# Mutating an antibody Fv against a DUF86 domain-containing protein

The target, a DUF86 domain-containing protein from Bacillota: MYGRCDDINNLNIDLLQQKSTDIIYARKLLNKYAKIPIRAFLADETVISAANYQLIVAIEAAQNICNHLAARVAKKAPTSYSDCYLILRDEGIISDELGSSLAKMAKFRNLLVHKYGNIDNAIVYNIISSGQLDYFNLFLEAVKKLVEE

The starting Fv, with heavy (HC) and light (LC) chains each numbered sequentially: VH: DVQLQESGPSLVKPSQTLSLTCSVTGDSVRRGRWSWIRKFPGNRLEYMGYVGYKGNTYYNPSLKSRISITRDTSKNQYYLDLNSVTTEDTATYYCANNNKNYWGQGTLVTVSA VL: DIVLTQSPATLSVTPGNSVSLSCRASQSVKEFLHWYQQKSHESPRLLIKFATQLESGIPSRFSGSGSGTDFTLSINSVETEDFGMYFCQQRKTENWTFGGGTKLEIK

Here is the predicted structure of the unmutated complex.
């Protein structure tokens, strides 16, 4: 072993646990909103706002985990939010598909936070209802494997 | 710059174990997925498996009972052990990291009595 | 296992002409399809990653297209250095597989 397993010993377990919990809770609420028929969802501004917020919470929590792993495990500084997931992919921490999907989600976060016009809320509904939230579960499973080993 | 170099015997007898070493310079075997890939005489490529972060492995199911891929992070090397070889295991063997596009030059291993 | 079927098996071309090589997957691999060139006695050389992205240092006469199950590698104005074997590889599943190859040879 190069010296010791310092990469793993330097992980902030409390951070990882906190952000994992944020993702799990956000997914719980988003799954609830995804059960609302699309017409009712699009007609309810309160539900739309809640869904947008919870999606941002999940994306940012995953980003915080990614940034931590890139720094402590990969020893690399991402050049962008999406690049962080590509770094984890290239180091073999996450799969090609997971890395690509989370990188796309990181780019979508900018639309949720910084877009000054109306976002197409049908896109948000599609994300929460089409199984794309499962990528967060796969990410948390990869993090759990890393911590447990 | 990163270099991968295969080393080991060029001739192995049937029923023996084929053992190869990949020496890595310019990057650490501690990180990433470090693979073995072989090319048969008919130009068919086969992905054999990898050793990854913390020593986790994946093996091609067709080889699972015969293959072992390991690493030594202190030497910055990783290894292929292929048990019970036959003449059908004659191939050029490459070490590689496909996610980072690293390839060794390849080493021909002939299995013959 | 995801089977990749490359066609044609052999393609004869006069330098300067353009060609297209086909790779068909037995099930969807989305964009997780990569193209390699391999010349005699050399290691494989990555040309195209993720179906369409040209690898750094690869000439722009190479391009990739497709997604899902049908993929194409195109070489615009083939040069003498382009002759050799071409392989597709899928990385959608952990059991990475290669196509059987297309030999590009001088006509």
């Amino acid at each position: 072993m190069y010296g010791r397993c310092d990469d793993i010993n330097n992980l902030n377990i409390d951070l990882l646990q906190q952000k994992s919990t944020d993702i799990i809770y956000a997914r719980k609420l988003l799954n609830k909103y995804a059960k609302i028929p699309i017409r009712a969802f699009l007609a309810d501004e309160t539900v739309i706002s809640a869904a947008n917020y919870q999606l941002i919470v999940a994306i940012e929590a995953a980003q915080n985990i990614c940034n931590h792993l890139a720094a402590r495990v990969a020893k690399k500084a991402p050049t962008s939010y999406s690049d962080c997931y590509l770094i984890l992919r290239d180091e073999g921490i996450i799969s090609d598909e997971l890395g690509s999907s989370l990188a796309k989600m990181a780019k979508f976060r900018n639309l949720l936070v910084h877009k000054y016009g109306n976002i197409d809320n049908a896109i948000v509904y599609n994300i929460i209802s089409s199984g794309q939230l499962d990528y967060f579960n796969l990410f948390l499973e990869a993090v759990k494997k890393l911590v447990e080993e | 710059d990163v270099q991968l170099q295969e080393s080991g015997p060029s001739l192995v007898k049937p029923s023996q174990t084929l053992s190869l070493t990949c020496s890595v310079t310019g990057d650490s075997v501690r990180r990433g997925r470090w693979s073995w890939i072989r090319k048969f005489p008919g130009n068919r490529l086969e992905y054999m498996g990898y050793v990854g972060y913390k020593g986790n492995t994946y093996y091609n199911p067709s080889l699972k009972s015969r293959i072992s891929i390991t690493r030594d992070t202190s030497k910055n090397q990783y290894y292929l052990d292929l048990n019970s070889v036959t003449t059908e295991d004659t191939a050029t063997y490459y070490c590689a990291n496909n996610n980072k596009n690293y390839w060794g030059q390849g080493t021909l291993v002939t299995v013959s009595a | 296992d995801i089977v990749l079927t490359q066609s044609p098996a052999t393609l004869s071309v006069t330098p300067g002409n353009s060609v297209s090589l086909s790779c068909r997957a037995s099930q969807s691999v989305k964009e997780f399809l990569h193209w390699y060139q391999q010349k005699s006695h050399e290691s494989p050389r990555l040309l195209i990653k993720f179906a369409t992205q040209l690898e750094s240092g690869i000439p722009s006469r190479f391009s990739g297209s497709g997604s899902g199950t049908d993929f194409t590698l195109s070489i615009n104005s083939v040069e003498t250095e382009d002759f050799g074997m071409y392989f597709c590889q899928q990385r959608k599943t952990e059991n990475w597989t290669f196509g059987g190859g297309t030999k590009l040879e001088i006509k």

All structures and binding changes here are computed predictions, not measurements.

Trial 1. Three mutations come together: HC asparagine 56 to histidine, LC phenylalanine 32 to leucine and LC tryptophan 96 to phenylalanine. Of the original residues, only Phe32 steadily touches the target, at Asp96, Glu97 and Ser100. The variant is predicted to bind far more tightly and becomes the incumbent. HC His56 reaches target Lys145, LC Leu32 keeps the two acidic neighbours but leaves Ser100, and LC Phe96 makes no steady contact. HC Asn99 also gains a hydrogen bond to the target backbone at Arg89. This trial alone cannot divide the credit.

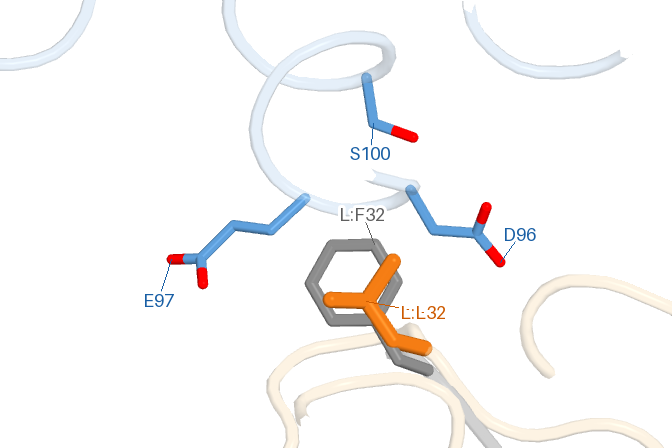
LC phenylalanine 32 to leucine beside target Asp96, Glu97 and Ser100, with the old side chain gray, the new one orange and target residues blue. These views use one predicted model apiece and draw its polar contacts as dashes; the text follows the consensus of the predictions, so the two can differ.

Trial 2. LC leucine 32, which lies against target Asp96 and Glu97 in CDR-L1, reverts to phenylalanine. Predicted affinity is much lower. The ring regains Ser100, and LC Lys92 pairs with Glu97, but the HC Asn99 bond to Arg89 and the LC Arg91 salt bridge to Asp96 disappear. Leucine probably leaves the neighbouring polar groups better placed, which matters more than touching an extra residue.

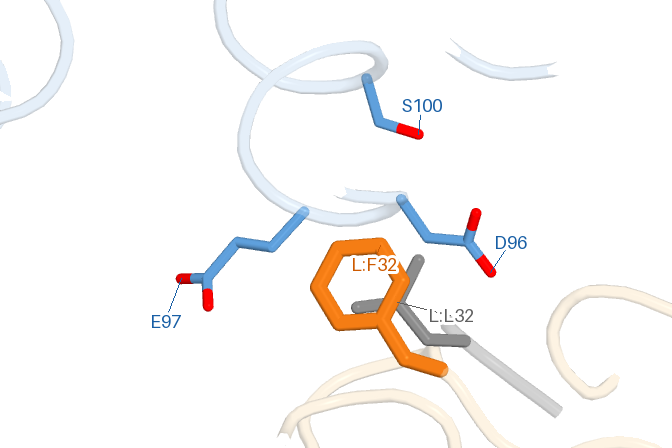
LC leucine 32 to phenylalanine, with target Asp96, Glu97 and Ser100.

Trial 3. The mutations are HC lysine 54 to valine, LC glutamate 31 to aspartate and LC leucine 32 to phenylalanine. Lys54 touches target Ile8 and hydrogen-bonds to the Glu148 backbone, Glu31 pairs with target Lys104, and Leu32 meets Asp96 and Glu97. A much weaker binder is expected. Val54 touches Ile8 and Glu149 without the hydrogen bond, and Asp31, one carbon shorter than glutamate, loses Lys104. Since Phe32 is costly by itself, the effect of the other two remains uncertain.

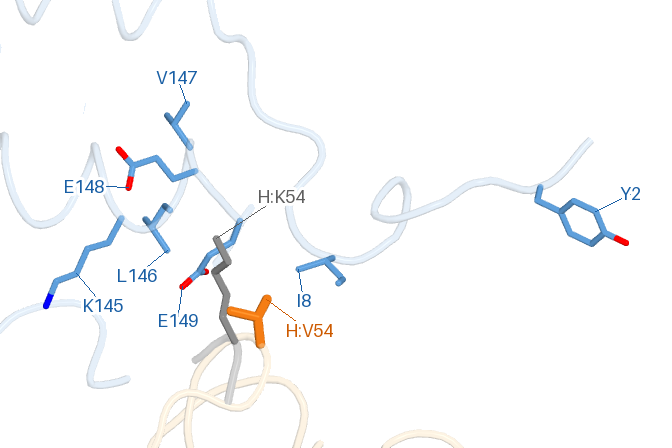
HC lysine 54 to valine, with target Ile8 and the stretch from Lys145 to Glu149.

Trial 4. HC tyrosine 53, whose ring in CDR-H2 covers target Val73, Gly92 and Ile93, changes to serine. This is predicted to be strongly deleterious. Ser53 has no steady partner, and HC Arg30 loses its salt bridge to target Asp6. Serine is probably too small to cover this nonpolar patch.

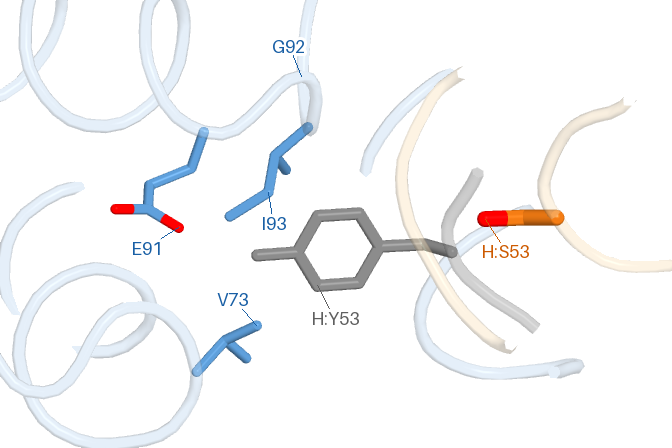
HC tyrosine 53 to serine, with target Val73, Glu91, Gly92 and Ile93.

Trial 5. The same HC tyrosine 53, over target Val73, Gly92 and Ile93, changes to histidine. The mutation is predicted to be neutral, and the incumbent stays. His53 retains Ile93 and hydrogen-bonds to the Glu91 backbone, so a smaller ring with a polar contact apparently suffices. The bridge from HC Arg30 to target Asp6 vanishes here too, suggesting that its loss does not explain the serine result.

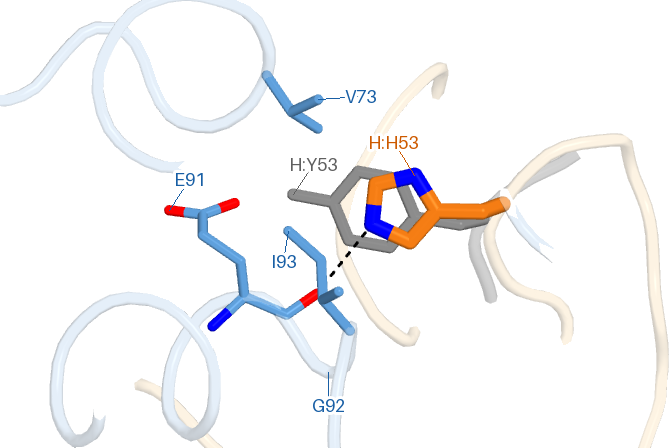
HC tyrosine 53 to histidine, with target Val73, Glu91, Gly92 and Ile93.

Trial 6. HC lysine 54 changes to isoleucine, HC lysine 100 to alanine and LC phenylalanine 50 to methionine. On the target, Lys54 meets Ile8 and the Glu148 backbone, Lys100 pairs with Glu91, and Phe50 rests against Arg89 and Asp96. The combination is predicted to bind far more weakly. Ile54 touches only Glu149, Ala100 has no steady partner, and Met50 keeps only Arg89. Removing two positive charges near acidic residues is a plausible cause, though neither is tested alone.

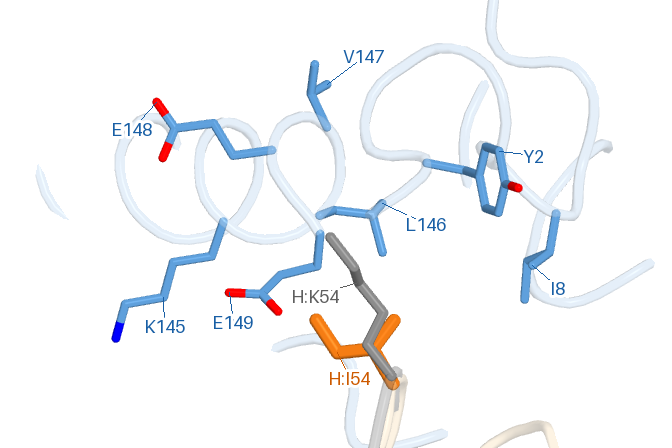
HC lysine 54 to isoleucine, with target Ile8 and the stretch from Lys145 to Glu149.

Trial 7. This variant combines HC tyrosine 53 to aspartate, HC histidine 56 to tyrosine and LC lysine 30 to isoleucine. Tyr53 covers target Val73, Gly92 and Ile93, His56 touches Lys145, and Lys30 bonds to Glu97 and Tyr135. Together they are predicted to be very harmful. The Fv shifts on the target, both new HC residues lose contact, and LC Ile30 touches Glu97 without the polar bonds. Aspartate likely suits the nonpolar patch poorly, but all three may contribute.

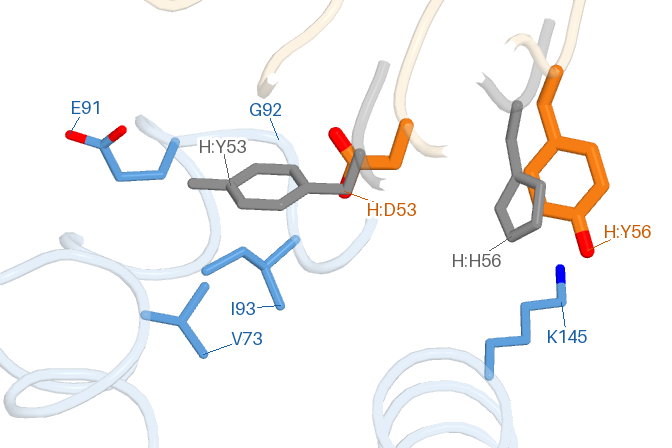
HC tyrosine 53 to aspartate and histidine 56 to tyrosine, with target Val73, Glu91, Gly92, Ile93 and Lys145.

Trial 8. HC arginine 31 changes to tyrosine, HC asparagine 99 to serine and LC arginine 91 to asparagine. Arg31 only grazes target Val73, Ala74, Lys75 and Glu91. Asn99 touches Asp90 and hydrogen-bonds to Asp96 and the Arg89 backbone, while Arg91 forms a salt bridge with Asp96. Predicted affinity is far lower. No reliable binding arrangement emerges, so new contacts cannot be assigned. Altering two partners of target Asp96 at once may be responsible.

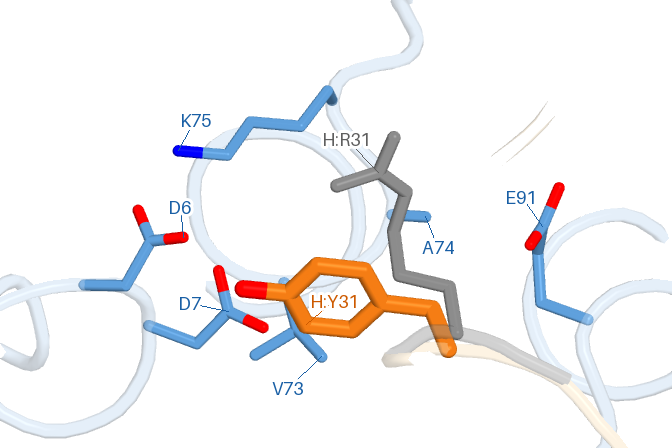
HC arginine 31 to tyrosine, overlaid on the incumbent's pose, with target Asp6, Asp7, Val73, Ala74, Lys75 and Glu91.

Trial 9. In the LC, leucine 32 changes to tryptophan, phenylalanine 50 to proline and lysine 92 to valine. Leu32 touches target Asp96 and Glu97, Phe50 touches Arg89 and Asp96, and Lys92 touches Glu97. The result is expected to be a weaker binder. Trp32 extends to Ser100, as phenylalanine does, while Pro50 and Val92 fall out of contact. The contacts do not explain why this costs less than Phe32 alone, and bulk at position 32 is unlikely to be the whole story.

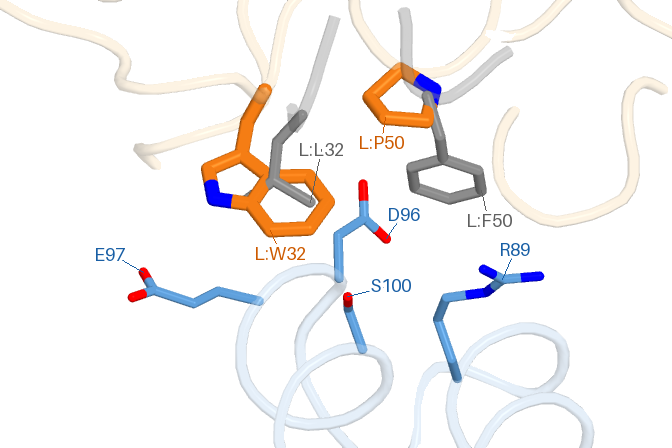
LC leucine 32 to tryptophan and phenylalanine 50 to proline, with target Arg89, Asp96, Glu97 and Ser100.

Trial 10. HC glycine 52, a CDR-H2 residue with no steady target contact, changes to aspartate. The mutation is predicted to be beneficial, and this variant becomes the incumbent. Asp52 forms a salt bridge with target Lys145. Nearby, HC Tyr53 leaves Val73 and now touches Lys145 and Leu146, while HC Arg31 pairs with Glu91. The gain probably comes from giving the target lysine an opposite charge, although HC Asn99 gives up its bond to Asp96.

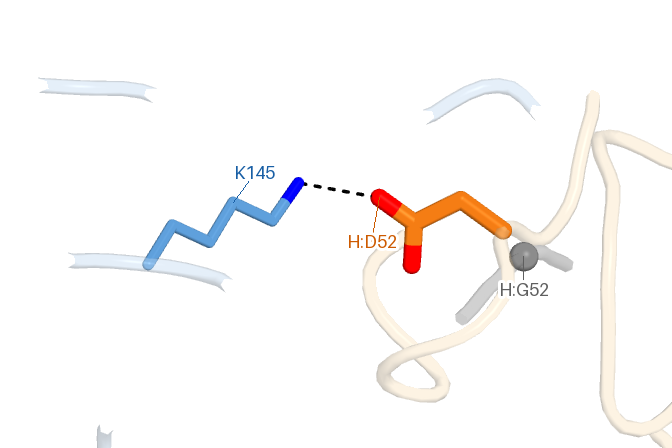
HC glycine 52 to aspartate, with target Lys145.

Trial 11. In the HC, arginine 30 changes to serine, aspartate 52 to threonine and tyrosine 53 to tryptophan. Arg30 hydrogen-bonds to the target Tyr2 backbone, Asp52 pairs with Lys145, and Tyr53 covers Gly92, Ile93, Lys145 and Leu146. The variant is predicted to bind much more weakly. Ser30 and Thr52 lack steady partners, Trp53 keeps only Ile93 and Leu146, and HC Arg31 and Gly32 lose their bonds to target Glu91. Losing the Lys145 salt bridge likely contributes, so tryptophan cannot be judged separately.

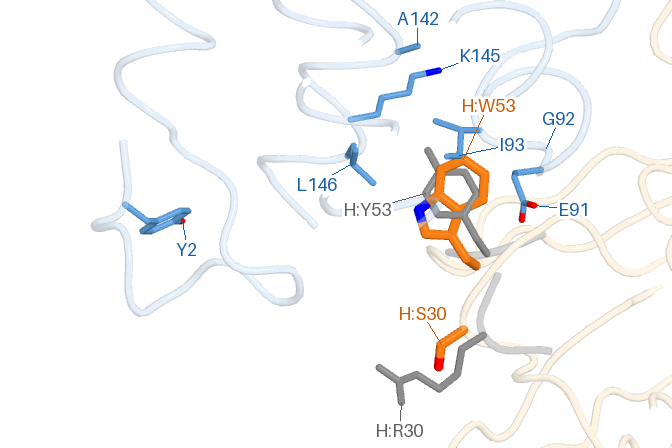
HC tyrosine 53 to tryptophan and arginine 30 to serine, with target Tyr2, Glu91, Gly92, Ile93, Ala142, Lys145 and Leu146.

Trial 12. LC glutamate 31, which hydrogen-bonds to target Ser100 and pairs with Lys104, changes to tyrosine. This is predicted to be severely deleterious. The complex can no longer be modelled with confidence. A neutral ring cannot form the salt bridge, and the site probably needs a carboxylate with enough reach, consistent with aspartate missing Lys104 in trial 3.

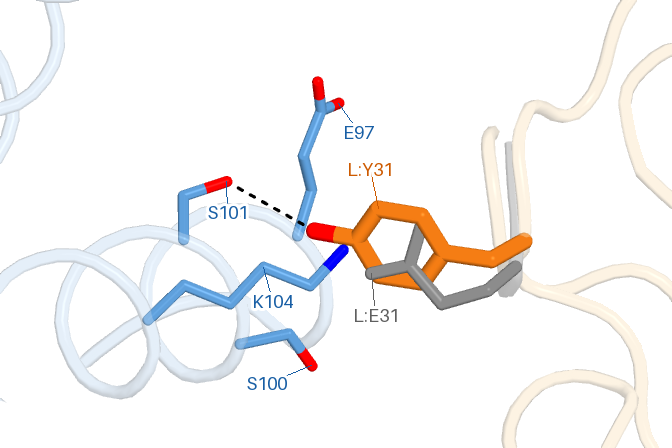
LC glutamate 31 to tyrosine, with target Glu97, Ser100, Ser101 and Lys104.

Trial 13. LC arginine 91 in CDR-L3 changes to histidine. The arginine forms a salt bridge with target Asp96 but also lies near the like-charged Arg89. Predicted affinity is lower. His91 still hydrogen-bonds to Asp96, but the salt bridge goes, as do the contacts of HC Asn99 with Arg89. These losses seem to outweigh any relief from repulsion.

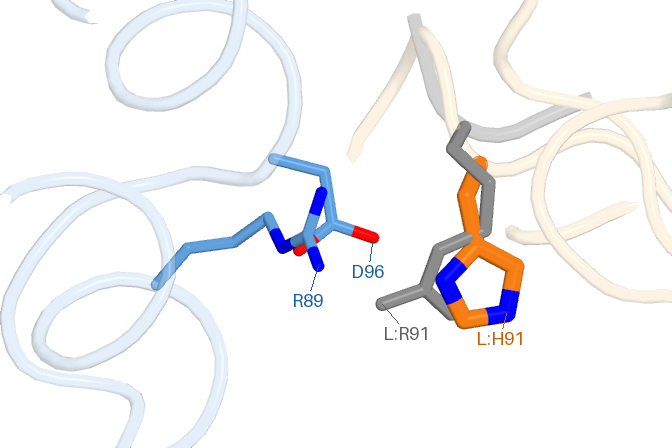
LC arginine 91 to histidine, with target Arg89 and Asp96.

Trial 14. HC tyrosine 53, resting on target Gly92, Ile93, Lys145 and Leu146, changes to lysine. A far weaker binder is expected. The modelled placement is too uncertain to show contacts. Lysine presumably lacks the flat face that tyrosine and histidine offer, and would put a positive charge beside target Lys145.

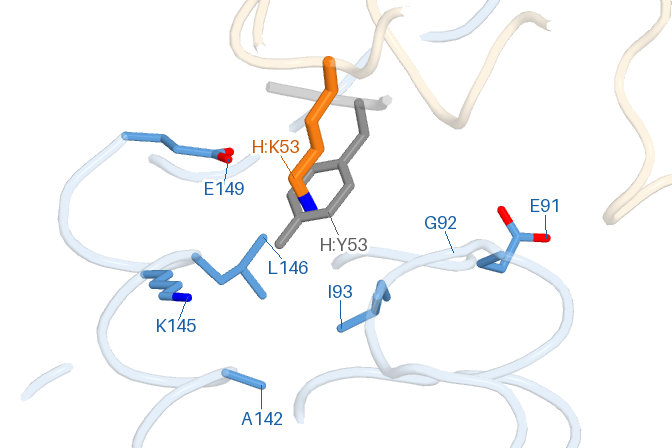
HC tyrosine 53 to lysine, with target Glu91, Gly92, Ile93, Ala142, Lys145, Leu146 and Glu149.

The best design comes from trial 10 and carries HC Asp52 and His56 with LC Leu32 and Phe96. It is predicted to bind far more tightly than the starting Fv, through a confidently modelled interface.

Its sequence is: VH: DVQLQESGPSLVKPSQTLSLTCSVTGDSVRRGRWSWIRKFPGNRLEYMGYVDYKGHTYYNPSLKSRISITRDTSKNQYYLDLNSVTTEDTATYYCANNNKNYWGQGTLVTVSA VL: DIVLTQSPATLSVTPGNSVSLSCRASQSVKELLHWYQQKSHESPRLLIKFATQLESGIPSRFSGSGSGTDFTLSINSVETEDFGMYFCQQRKTENFTFGGGTKLEIK

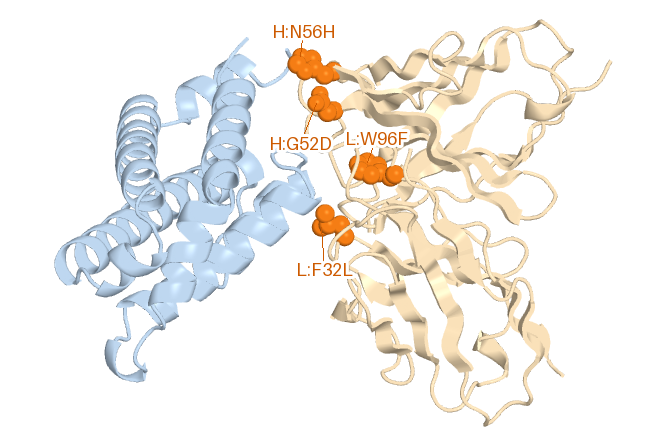
The final complex, with the target pale blue, the Fv pale orange and side chains that differ from the start as orange spheres.

For this target, the predictions favor matched charges around a small nonpolar patch. Single mutations support aspartate at HC 52 for target Lys145, glutamate at LC 31 for Lys104, and arginine at LC 91 for Asp96. They also favor leucine over phenylalanine at LC 32, against Asp96 and Glu97, and a ring at HC 53, against Ile93. Tyrosine serves there, and histidine matches it in the earlier Gly52 background.

Changed only in combinations, HC Lys54, His56, Asn99 and Lys100 and LC Lys30 and Phe50 are less certain, but their contacts argue for keeping them. The predictions disfavor a small or charged side chain at HC 53, replacing the charged partners of target Lys104 and Asp96, and gaining contact area at the expense of neighbouring polar bonds.